# Editing a minibinder against a DNA glycosylase

The target is a DNA-formamidopyrimidine glycosylase family protein from Chitinophagaceae.

Target sequence: MPEGPSIIILKELLLPFKNRKVMAASGYAKIDIKNLLNKKITDIKSWGKHTLICFNGFTIRIHLMMFGSYRINEEKEKANPTLRLEFSKGERINFYTCAVKILEEPLDDI

Its binding site spans strands and loops, mixing nonpolar and positively charged side chains. The binder is a helical minibinder of 82 residues.

Starting binder sequence: MEEIEQELREVLEQAHNKKDLLKFLDEVYKKFAKNPEKKEFFKELIEKLYNSWKEFYEEEDEGDDDNFRIEVFKEILKKVNQ

Here is the predicted structure of the unmutated complex.
């Protein structure tokens, strides 16, 4: 399973979206998608086989799994995105057949 | 065996709820189950999917509803193992 290089490539492709604001979000992932609106990406990281899209106060954790894929500024025909993030000027990131979860920061903000 | 992988990929990309995924995976299974080698390869792929998705979501198993894929993969594996 040559997953390591694929994760590095995805991180590199996502880096241009650092400091960009999410203008719209959609998809079938069971996360609070509405909470992504107007949030700015603060960092893009990789962790093992995971890709992390970091925001202030939370992080989207993404794993491509066996059959996952992504498209940047492009859509897959006949596929429904697990998560779709849209940005200014029509730019967008589409994830397909990925596992997606929100990680909240482990802060005791009481 | 590339045929089975491609059909699974398409099903997973198109189905976004439990009902559709179960239906589509069952159709793929029925298509290949008559050939013992293809049936075994299908089983192996579903087992890998089940284990990887279960591991991802069980790391923090709180608040999130069950990932529908985990339930479907489990159901399909029961059928394959009959």
């Amino acid at each position: 399973m040559p997953e390591g290089p694929s994760i590095i490539i995805l991180k590199e492709l996502l880096l241009p979206f650092k400091n960009r604001k999410v203008m719209a979000a959609s998809g079938y992932a069971k996360i609070d998608i509405k909470n992504l609106l107007n949030k700015k990406i603060t960092d893009i990281k990789s962790w093992g086989k995971h890709t992390l899209i970091c925001f202030n106060g939370f992080t989207i954790r993404i794993h491509l799994m066996m059959f996952g894929s992504y498209r940047i500024n492009e859509e897959k025909e006949k596929a429904n995105p697990t998560l779709r993030l849209e940005f200014s000027k029509g730019e967008r990131i589409n994830f397909y057949t990925c596992a997606v979860k929100i990680l909240e920061e482990p802060l005791d903000d009481i | 065996m590339e045929e089975i992988e491609q059909e699974l990929r398409e099903v997973l990309e198109q189905a976004h709820n439990k009902k559709d995924l179960l239906k589509f995976l069952d159709e793929v299974y029925k298509k290949f189950a008559k050939n013992p080698e293809k049936k075994e390869f299908f089983k192996e792929l579903i087992e890998k999917l089940y284990n990887s998705w279960k591991e991802f979501y069980e790391e923090e198993d709180e608040g999130d509803d069950d990932n529908f894929r985990i339930e479907v993969f489990k159901e399909i594996l029961k059928k394959v193992n009959q």

At the outset, the binder's first helix lies against target F67, T97 and the loop from K76 to N80. Its third helix covers target M65 to F67 and strand residues including R61 and A99, while its fourth reaches target Y28.

All structures and outcomes here come from computation, not from measurement. Each mutant is made from and compared with the current lead, the best design so far, and its edits are kept only if it takes that place.

## 1. R9Y, E13M and W53Y

What happens when R9Y and E13M in the binder's first helix join W53Y in its third?

The mutant is predicted to bind far worse. In the starting design, R9 rests on target F67, E13 forms a salt bridge with target K76, and W53 lies against target M65 and T97 to A99. Methionine cannot keep that salt bridge, but the mutant has no reliable modelled position, and no edit can be blamed individually.

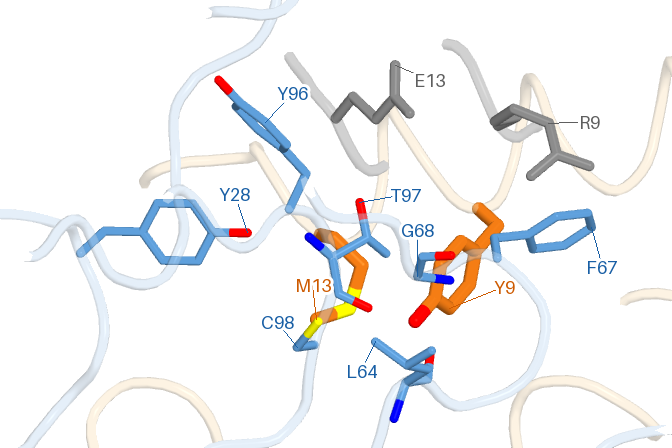
E13M and R9Y are overlaid on the starting pose near target F67, Y96 and T97, with old side chains gray, new ones orange and target residues blue. Only one of the repeated predictions is pictured each time, with dashes for its possible hydrogen bonds; only those that persist from model to model count as bonds in the text.

## 2. E5Y

How does E5Y, an aromatic edit early in the first helix, fare?

Predicted binding is about the same, so the starting design stays. E5 contacts target F67, and tyrosine reaches M66 as well. Meanwhile, binder Q14 loses its backbone hydrogen bond to target N80, which may offset the added packing.

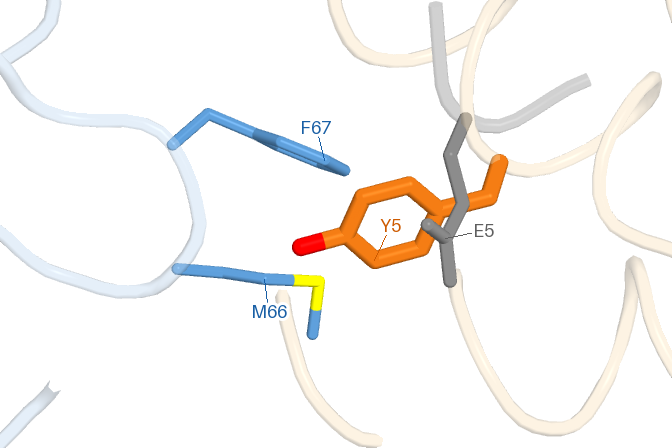
E5Y is shown beside target M66 and F67.

## 3. S52E

What does S52E do in the third helix?

It is expected to hurt greatly. The small serine only grazes target M65, and with the longer, charged glutamate the binder cannot be placed with confidence. That faint original contact does not explain the loss.

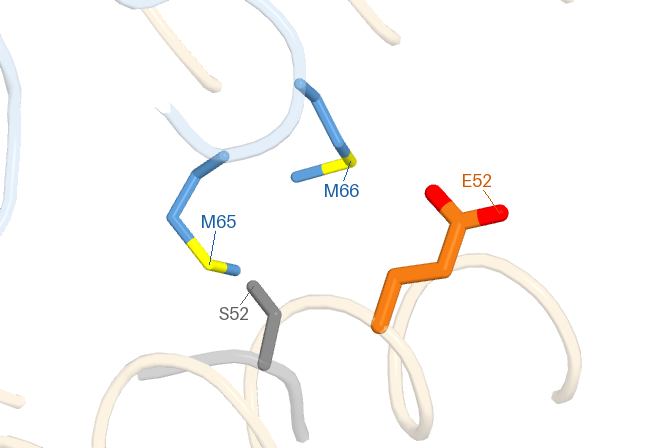
S52E appears with target M65 and M66.

## 4. L12V, F56Y and E60R

How do L12V in the first helix, F56Y in the third and E60R in a loop work together?

This mutant is predicted to bind much worse. L12 normally contacts target F67 and T97, F56 nestles among target strand residues including H50, R61 and H63, and E60 skims target K101 and L103. The new arrangement is uncertain. Shortening the leucine or adding a hydroxyl to the ring could disturb packing, but neither is tested alone.

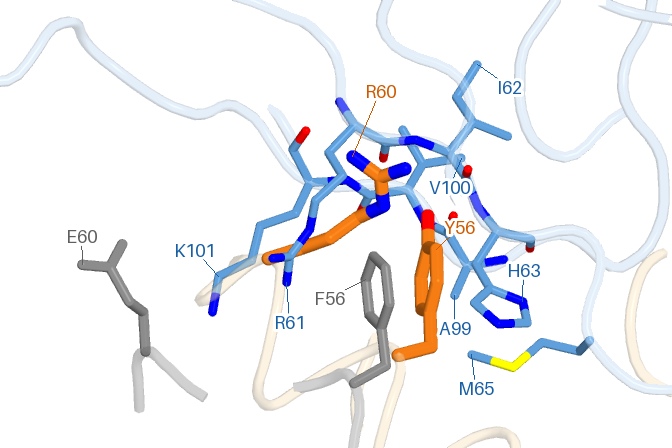
F56Y and E60R are overlaid on the starting pose near target R61, H63 and K101.

## 5. H16S

What follows from H16S, in the loop after the first helix?

The edit is expected to help, and this mutant becomes the current lead. Both histidine and serine contact target Y28. A smaller side chain may fit more comfortably beside that ring, although the contacts alone do not explain the gain.

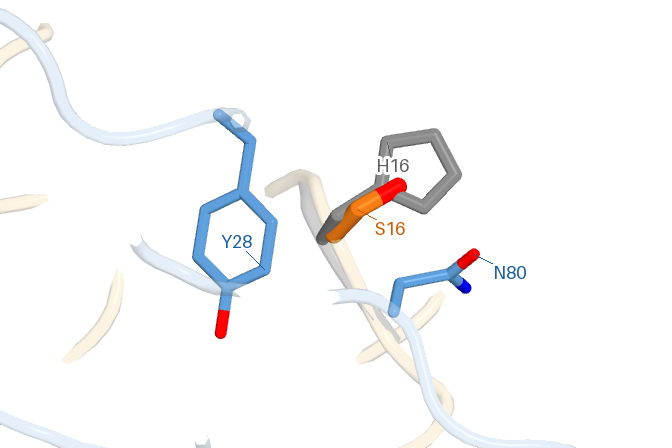
H16S is shown with target Y28 and N80.

## 6. R9S and D66K

Does pairing R9S in the first helix with the loop edit D66K change the prediction?

The pair is expected to hurt badly. In the current lead, R9 contacts target F67 and D66 contacts target K30, but no dependable complex emerges for the mutant. A lysine facing K30 could be repelled, though this pair does not isolate that effect.

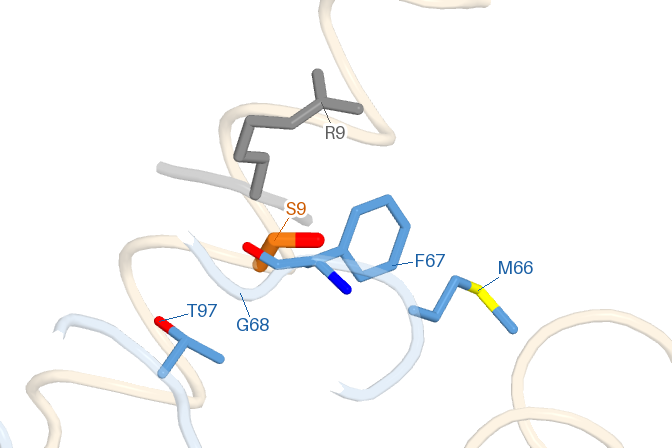
R9S is overlaid on the earlier pose near target F67 and T97.

## 7. Q14M

What is the effect of Q14M, which makes a first-helix side chain nonpolar?

The mutant is predicted to bind far worse. Q14 has a backbone hydrogen bond to target N80, and with methionine the binder's position becomes uncertain. Such a bond need not depend on the side chain, so the cause is unclear.

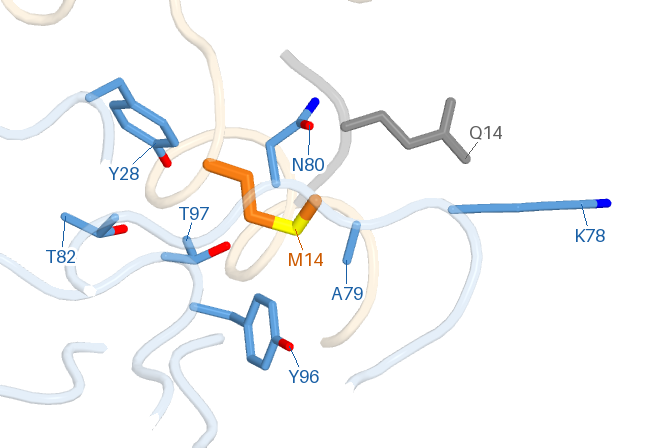
Q14M is overlaid on the earlier pose beside target K78, A79 and N80.

## 8. L45E and E59Q

How does the binder respond to L45E in the third helix and E59Q in the following loop?

Predicted binding is essentially unchanged, and neither edit is kept. L45 brushes target M66, while glutamate brushes both M66 and F67. Glutamine gives up E59's faint contact with target K101. Both positions seem peripheral, which may explain the tolerance.

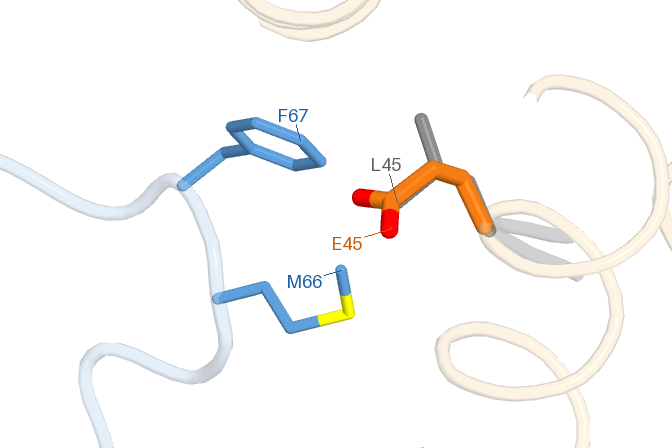
L45E appears beside target M66 and F67.

## 9. L12F and E59V

What comes of combining L12F in the first helix with E59V in a loop?

Together they are expected to hurt severely. L12 sits against target F67 and T97, whereas E59 hardly reaches target K101. The mutant cannot be positioned reliably. Phenylalanine may be too bulky for the leucine's space, but E59V could also contribute.

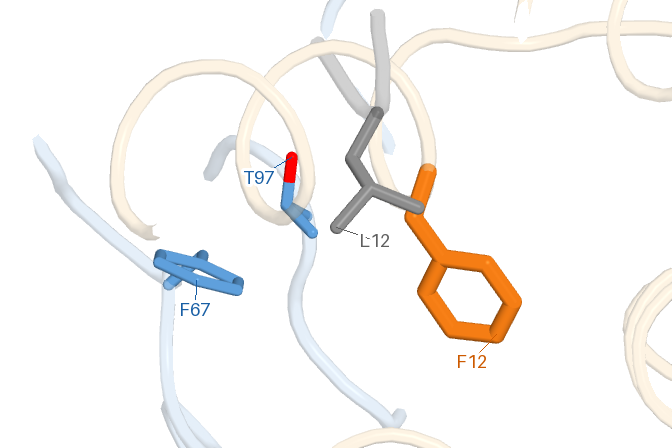
L12F is overlaid on the earlier pose with target F67 and T97.

## 10. S52E

How does S52E fare now that the binder carries H16S?

Again, the mutant is predicted to bind much worse. Serine's light touch on target M65 gives way to an uncertain complex, so H16S alone does not change the response.

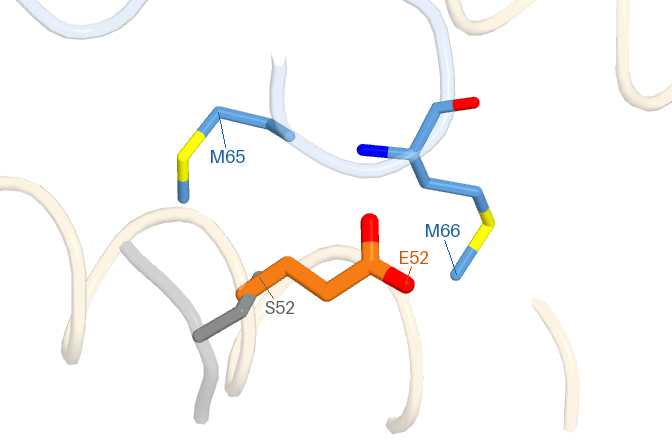
S52E is overlaid on the earlier pose near target M65 and M66.

## 11. E5Y, R9S and S52E

What if the first-helix edits E5Y and R9S accompany S52E?

The combination is expected to hurt greatly. Beforehand, R9 leans on target F67, E5 grazes that ring, and S52 grazes target M65. All these edits border the same nonpolar loop, but without a trustworthy complex their effects cannot be traced.

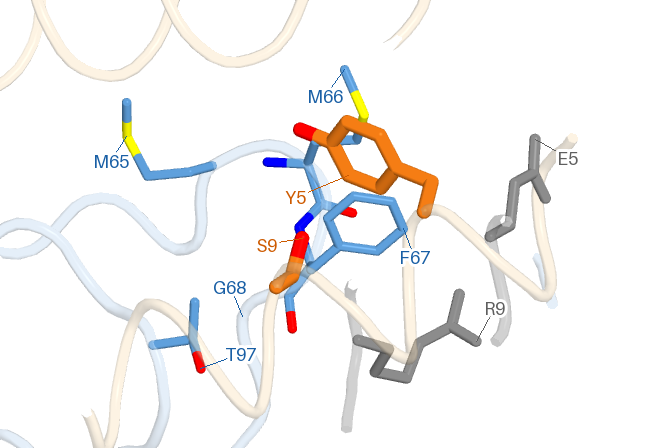
E5Y and R9S are overlaid on the earlier pose near target M65, M66 and F67.

## 12. R9N

Does R9N, a shorter and uncharged replacement in the first helix, make a difference?

The mutant is predicted to bind about as well, and the current lead stays. Asparagine keeps arginine's contact with target F67, suggesting that a positive charge is unnecessary here. Backbone hydrogen bonds from binder L12 to target T97 and from binder F56 to target R61 disappear without evident net cost.

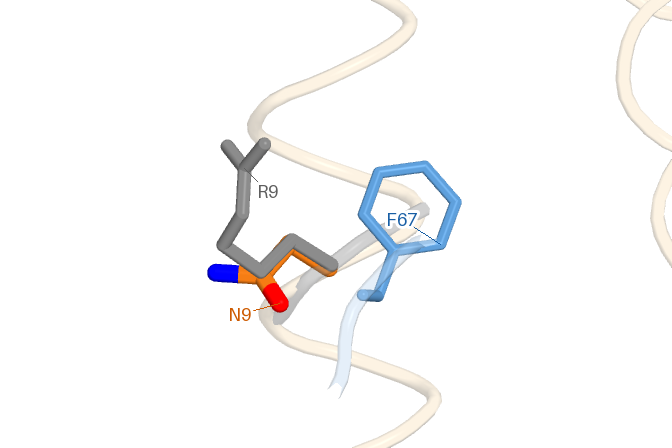
R9N is shown against target F67.

## 13. E13L

What happens when E13L exchanges an acid for a hydrophobic side chain in the first helix?

This edit is expected to hurt sharply. E13 forms a salt bridge with target K76, contacts A79, and has backbone hydrogen bonds to N80 and T97. The leucine mutant has no convincing placement. Losing the charge pair is a plausible cause, consistent with the earlier mutant containing E13M.

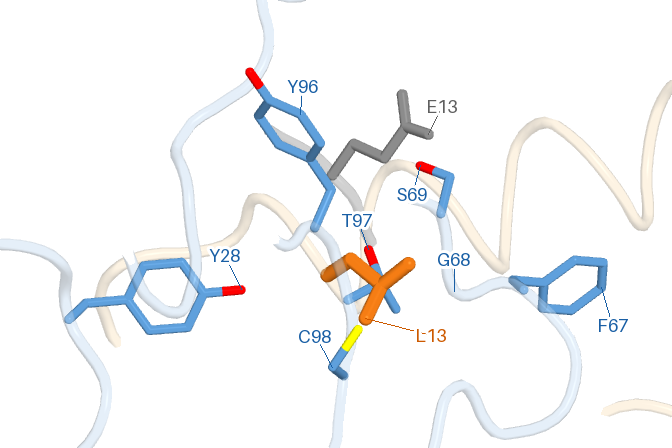
E13L is overlaid on the earlier pose near target S69, Y96 and T97.

## 14. L49V and R69D

How do L49V in the third helix and R69D in the fourth affect the design?

It is predicted to bind worse. L49 contacts target M66 and F67, but the shorter valine reaches only F67. Aspartate loses R69's packing and hydrogen bond with target Y28, and binder W53 leaves target T97. New contacts from binder L45 to target M66 and binder F56 to target M65 apparently fail to compensate. Either edit could be responsible.

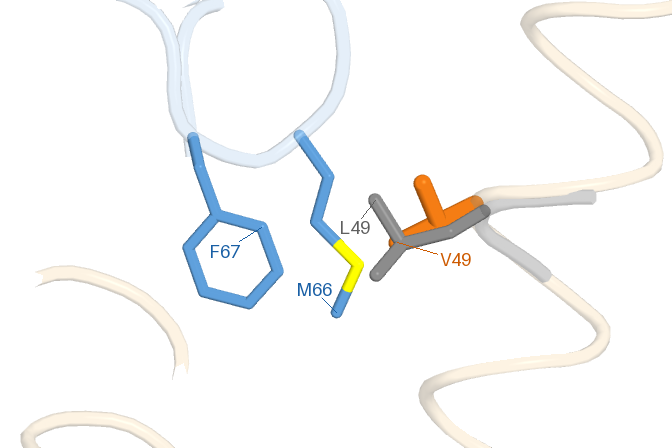
L49V appears with target M66 and F67.

## 15. R9S, S52E and D64S

What results when R9S and S52E are joined by the loop edit D64S?

This mutant is predicted to bind better and becomes the current lead, with all three edits kept. S9 preserves the contact with target F67. Where S52 only grazed target M65, E52 lies against M65 and M66 and hydrogen-bonds to the M66 backbone. Glutamate can offer methylene groups for packing and a carboxylate for a backbone NH.

Position 64 has no lasting target contact before or after. Removing its negative charge might help accommodate E52, but the contacts do not explain why this combination differs from earlier S52E mutants.

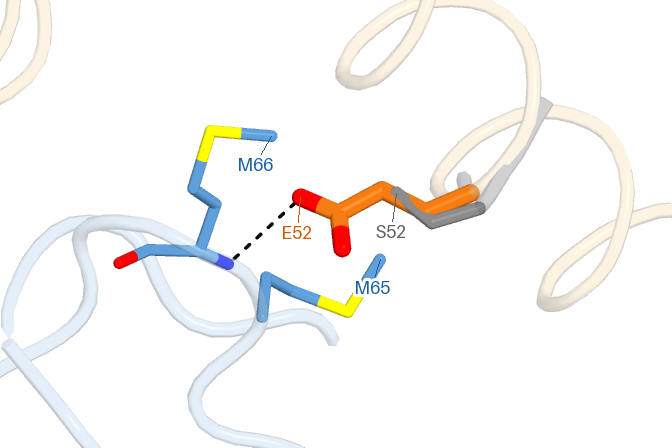
S52E is shown beside target M65 and M66.

## 16. K48E and E52P

What do K48E and E52P do together in the third helix?

They are expected to hurt. Position 48 still contacts target M66 despite its reversed charge. Proline only skims target M65, losing E52's packing and hydrogen bond to M66. That loss and proline's tendency to distort helices are plausible causes, although K48E may contribute.

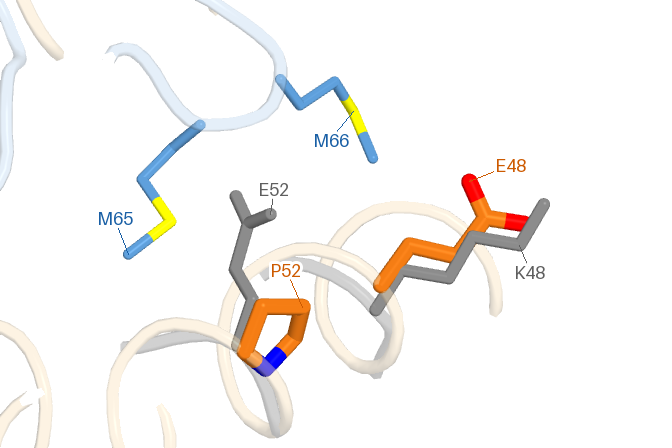
E52P and K48E appear with target M65 and M66.

## 17. E5Y

How does E5Y fare in the first helix of the current lead?

Here it is predicted to bind far worse. E5 only brushes target F67, yet tyrosine leaves the binder without a credible placement. The same edit is neutral in the starting design, so its effect appears to depend on the surrounding sequence in a way the contacts do not reveal.

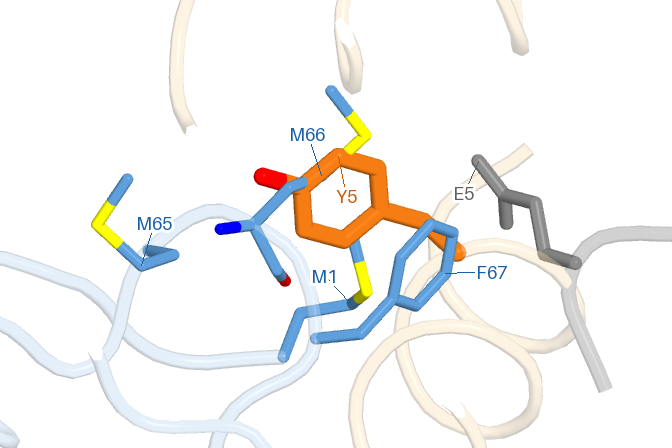
E5Y is overlaid on the earlier pose near target M65, M66 and F67.

## 18. Q14R and W53F

What follows from Q14R in the first helix and W53F in the third?

The pair is expected to help, and both edits pass into the current lead. R14 retains the backbone hydrogen bond to target N80. The smaller F53 keeps target M65 and A99 but releases T97 and C98.

Nearby, binder F56 gains contact with target M65 and binder R69 hydrogen-bonds to the target C98 backbone, while binder L12 loses its backbone bond to target T97. The smaller ring may let its neighbours settle closer, but neither edit is tested alone.

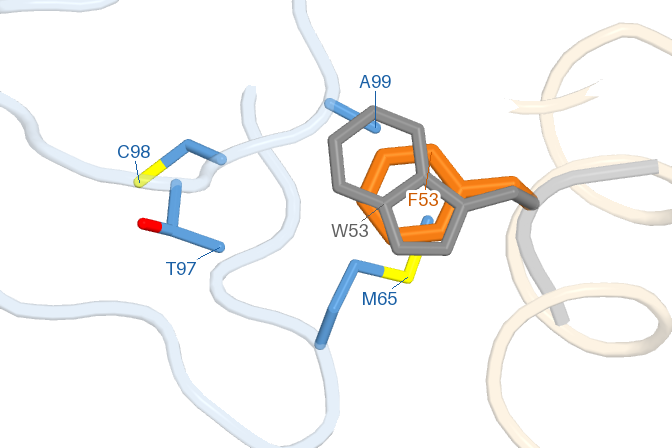
W53F is shown with target M65, T97, C98 and A99.

## 19. E37A and D66I

What is the effect of E37A in the third helix with D66I in a loop?

The mutant is predicted to bind worse, so the current lead stays. Position 37 has no persistent target contact in either form, while isoleucine loses D66's contact with target K30. An acid probably suits that lysine better, though an indirect effect of E37A remains possible.

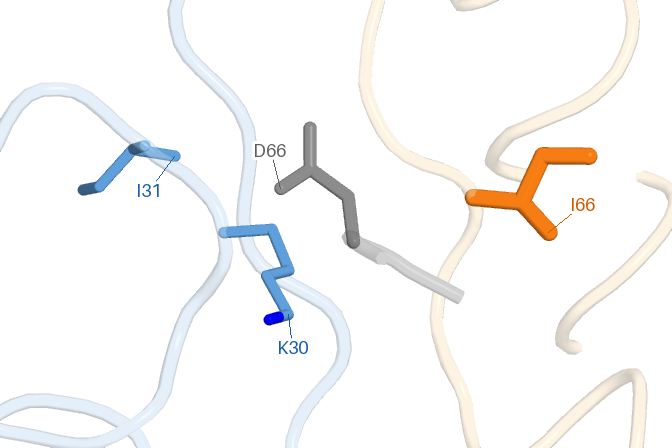
D66I appears near target K30 and I31.

## The resulting design

The best design overall is mutant 18, which carries R9S, Q14R, H16S, S52E, W53F and D64S. It has a confidently modelled interface and is predicted to bind far better than the starting design.

Final binder sequence: MEEIEQELSEVLERASNKKDLLKFLDEVYKKFAKNPEKKEFFKELIEKLYNEFKEFYEEEDEGSDDNFRIEVFKEILKKVNQ

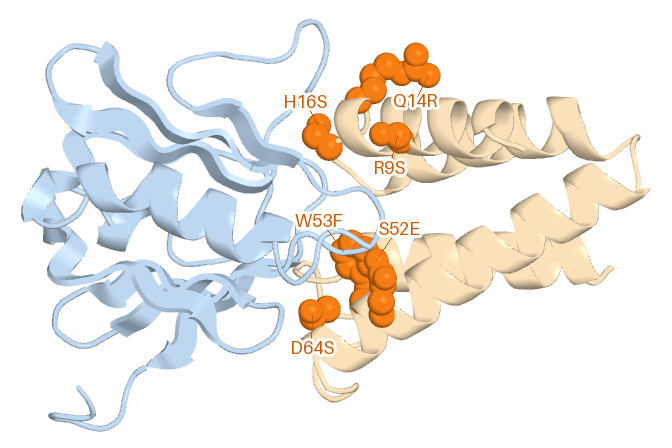
The whole complex shows the target in pale blue and the binder in pale orange, with side chains that differ from the start as orange spheres.

## What this target wants from a binder

The predictions favor nonpolar cover for target M65, M66 and F67, supplied by binder L8, L12, L49 and F53. Aromatic F56 and Y57 extend that surface across the target strands around A99 and V100. Binder position 9 can reach target F67 with a small polar side chain, and serine is preferred to histidine at position 16, beside target Y28.

Around this core, the favored design pairs binder E13 with target K76, places binder D66 by target K30, and uses binder R69 to hydrogen-bond with target Y28 and C98. Binder E52 suits the target M66 backbone, but is favored only in designs that also carry R9S and D64S. Likewise, R14 and F53 are supported as a pair.

The predictions argue against leucine at binder position 13, methionine at 14 and, in the later design, tyrosine at 5. More tentatively, because these edits come in combinations, they discourage resizing L12, shortening L49, adding a hydroxyl to F56, putting proline at 52, or giving up the acid at 66 or the arginine at 69.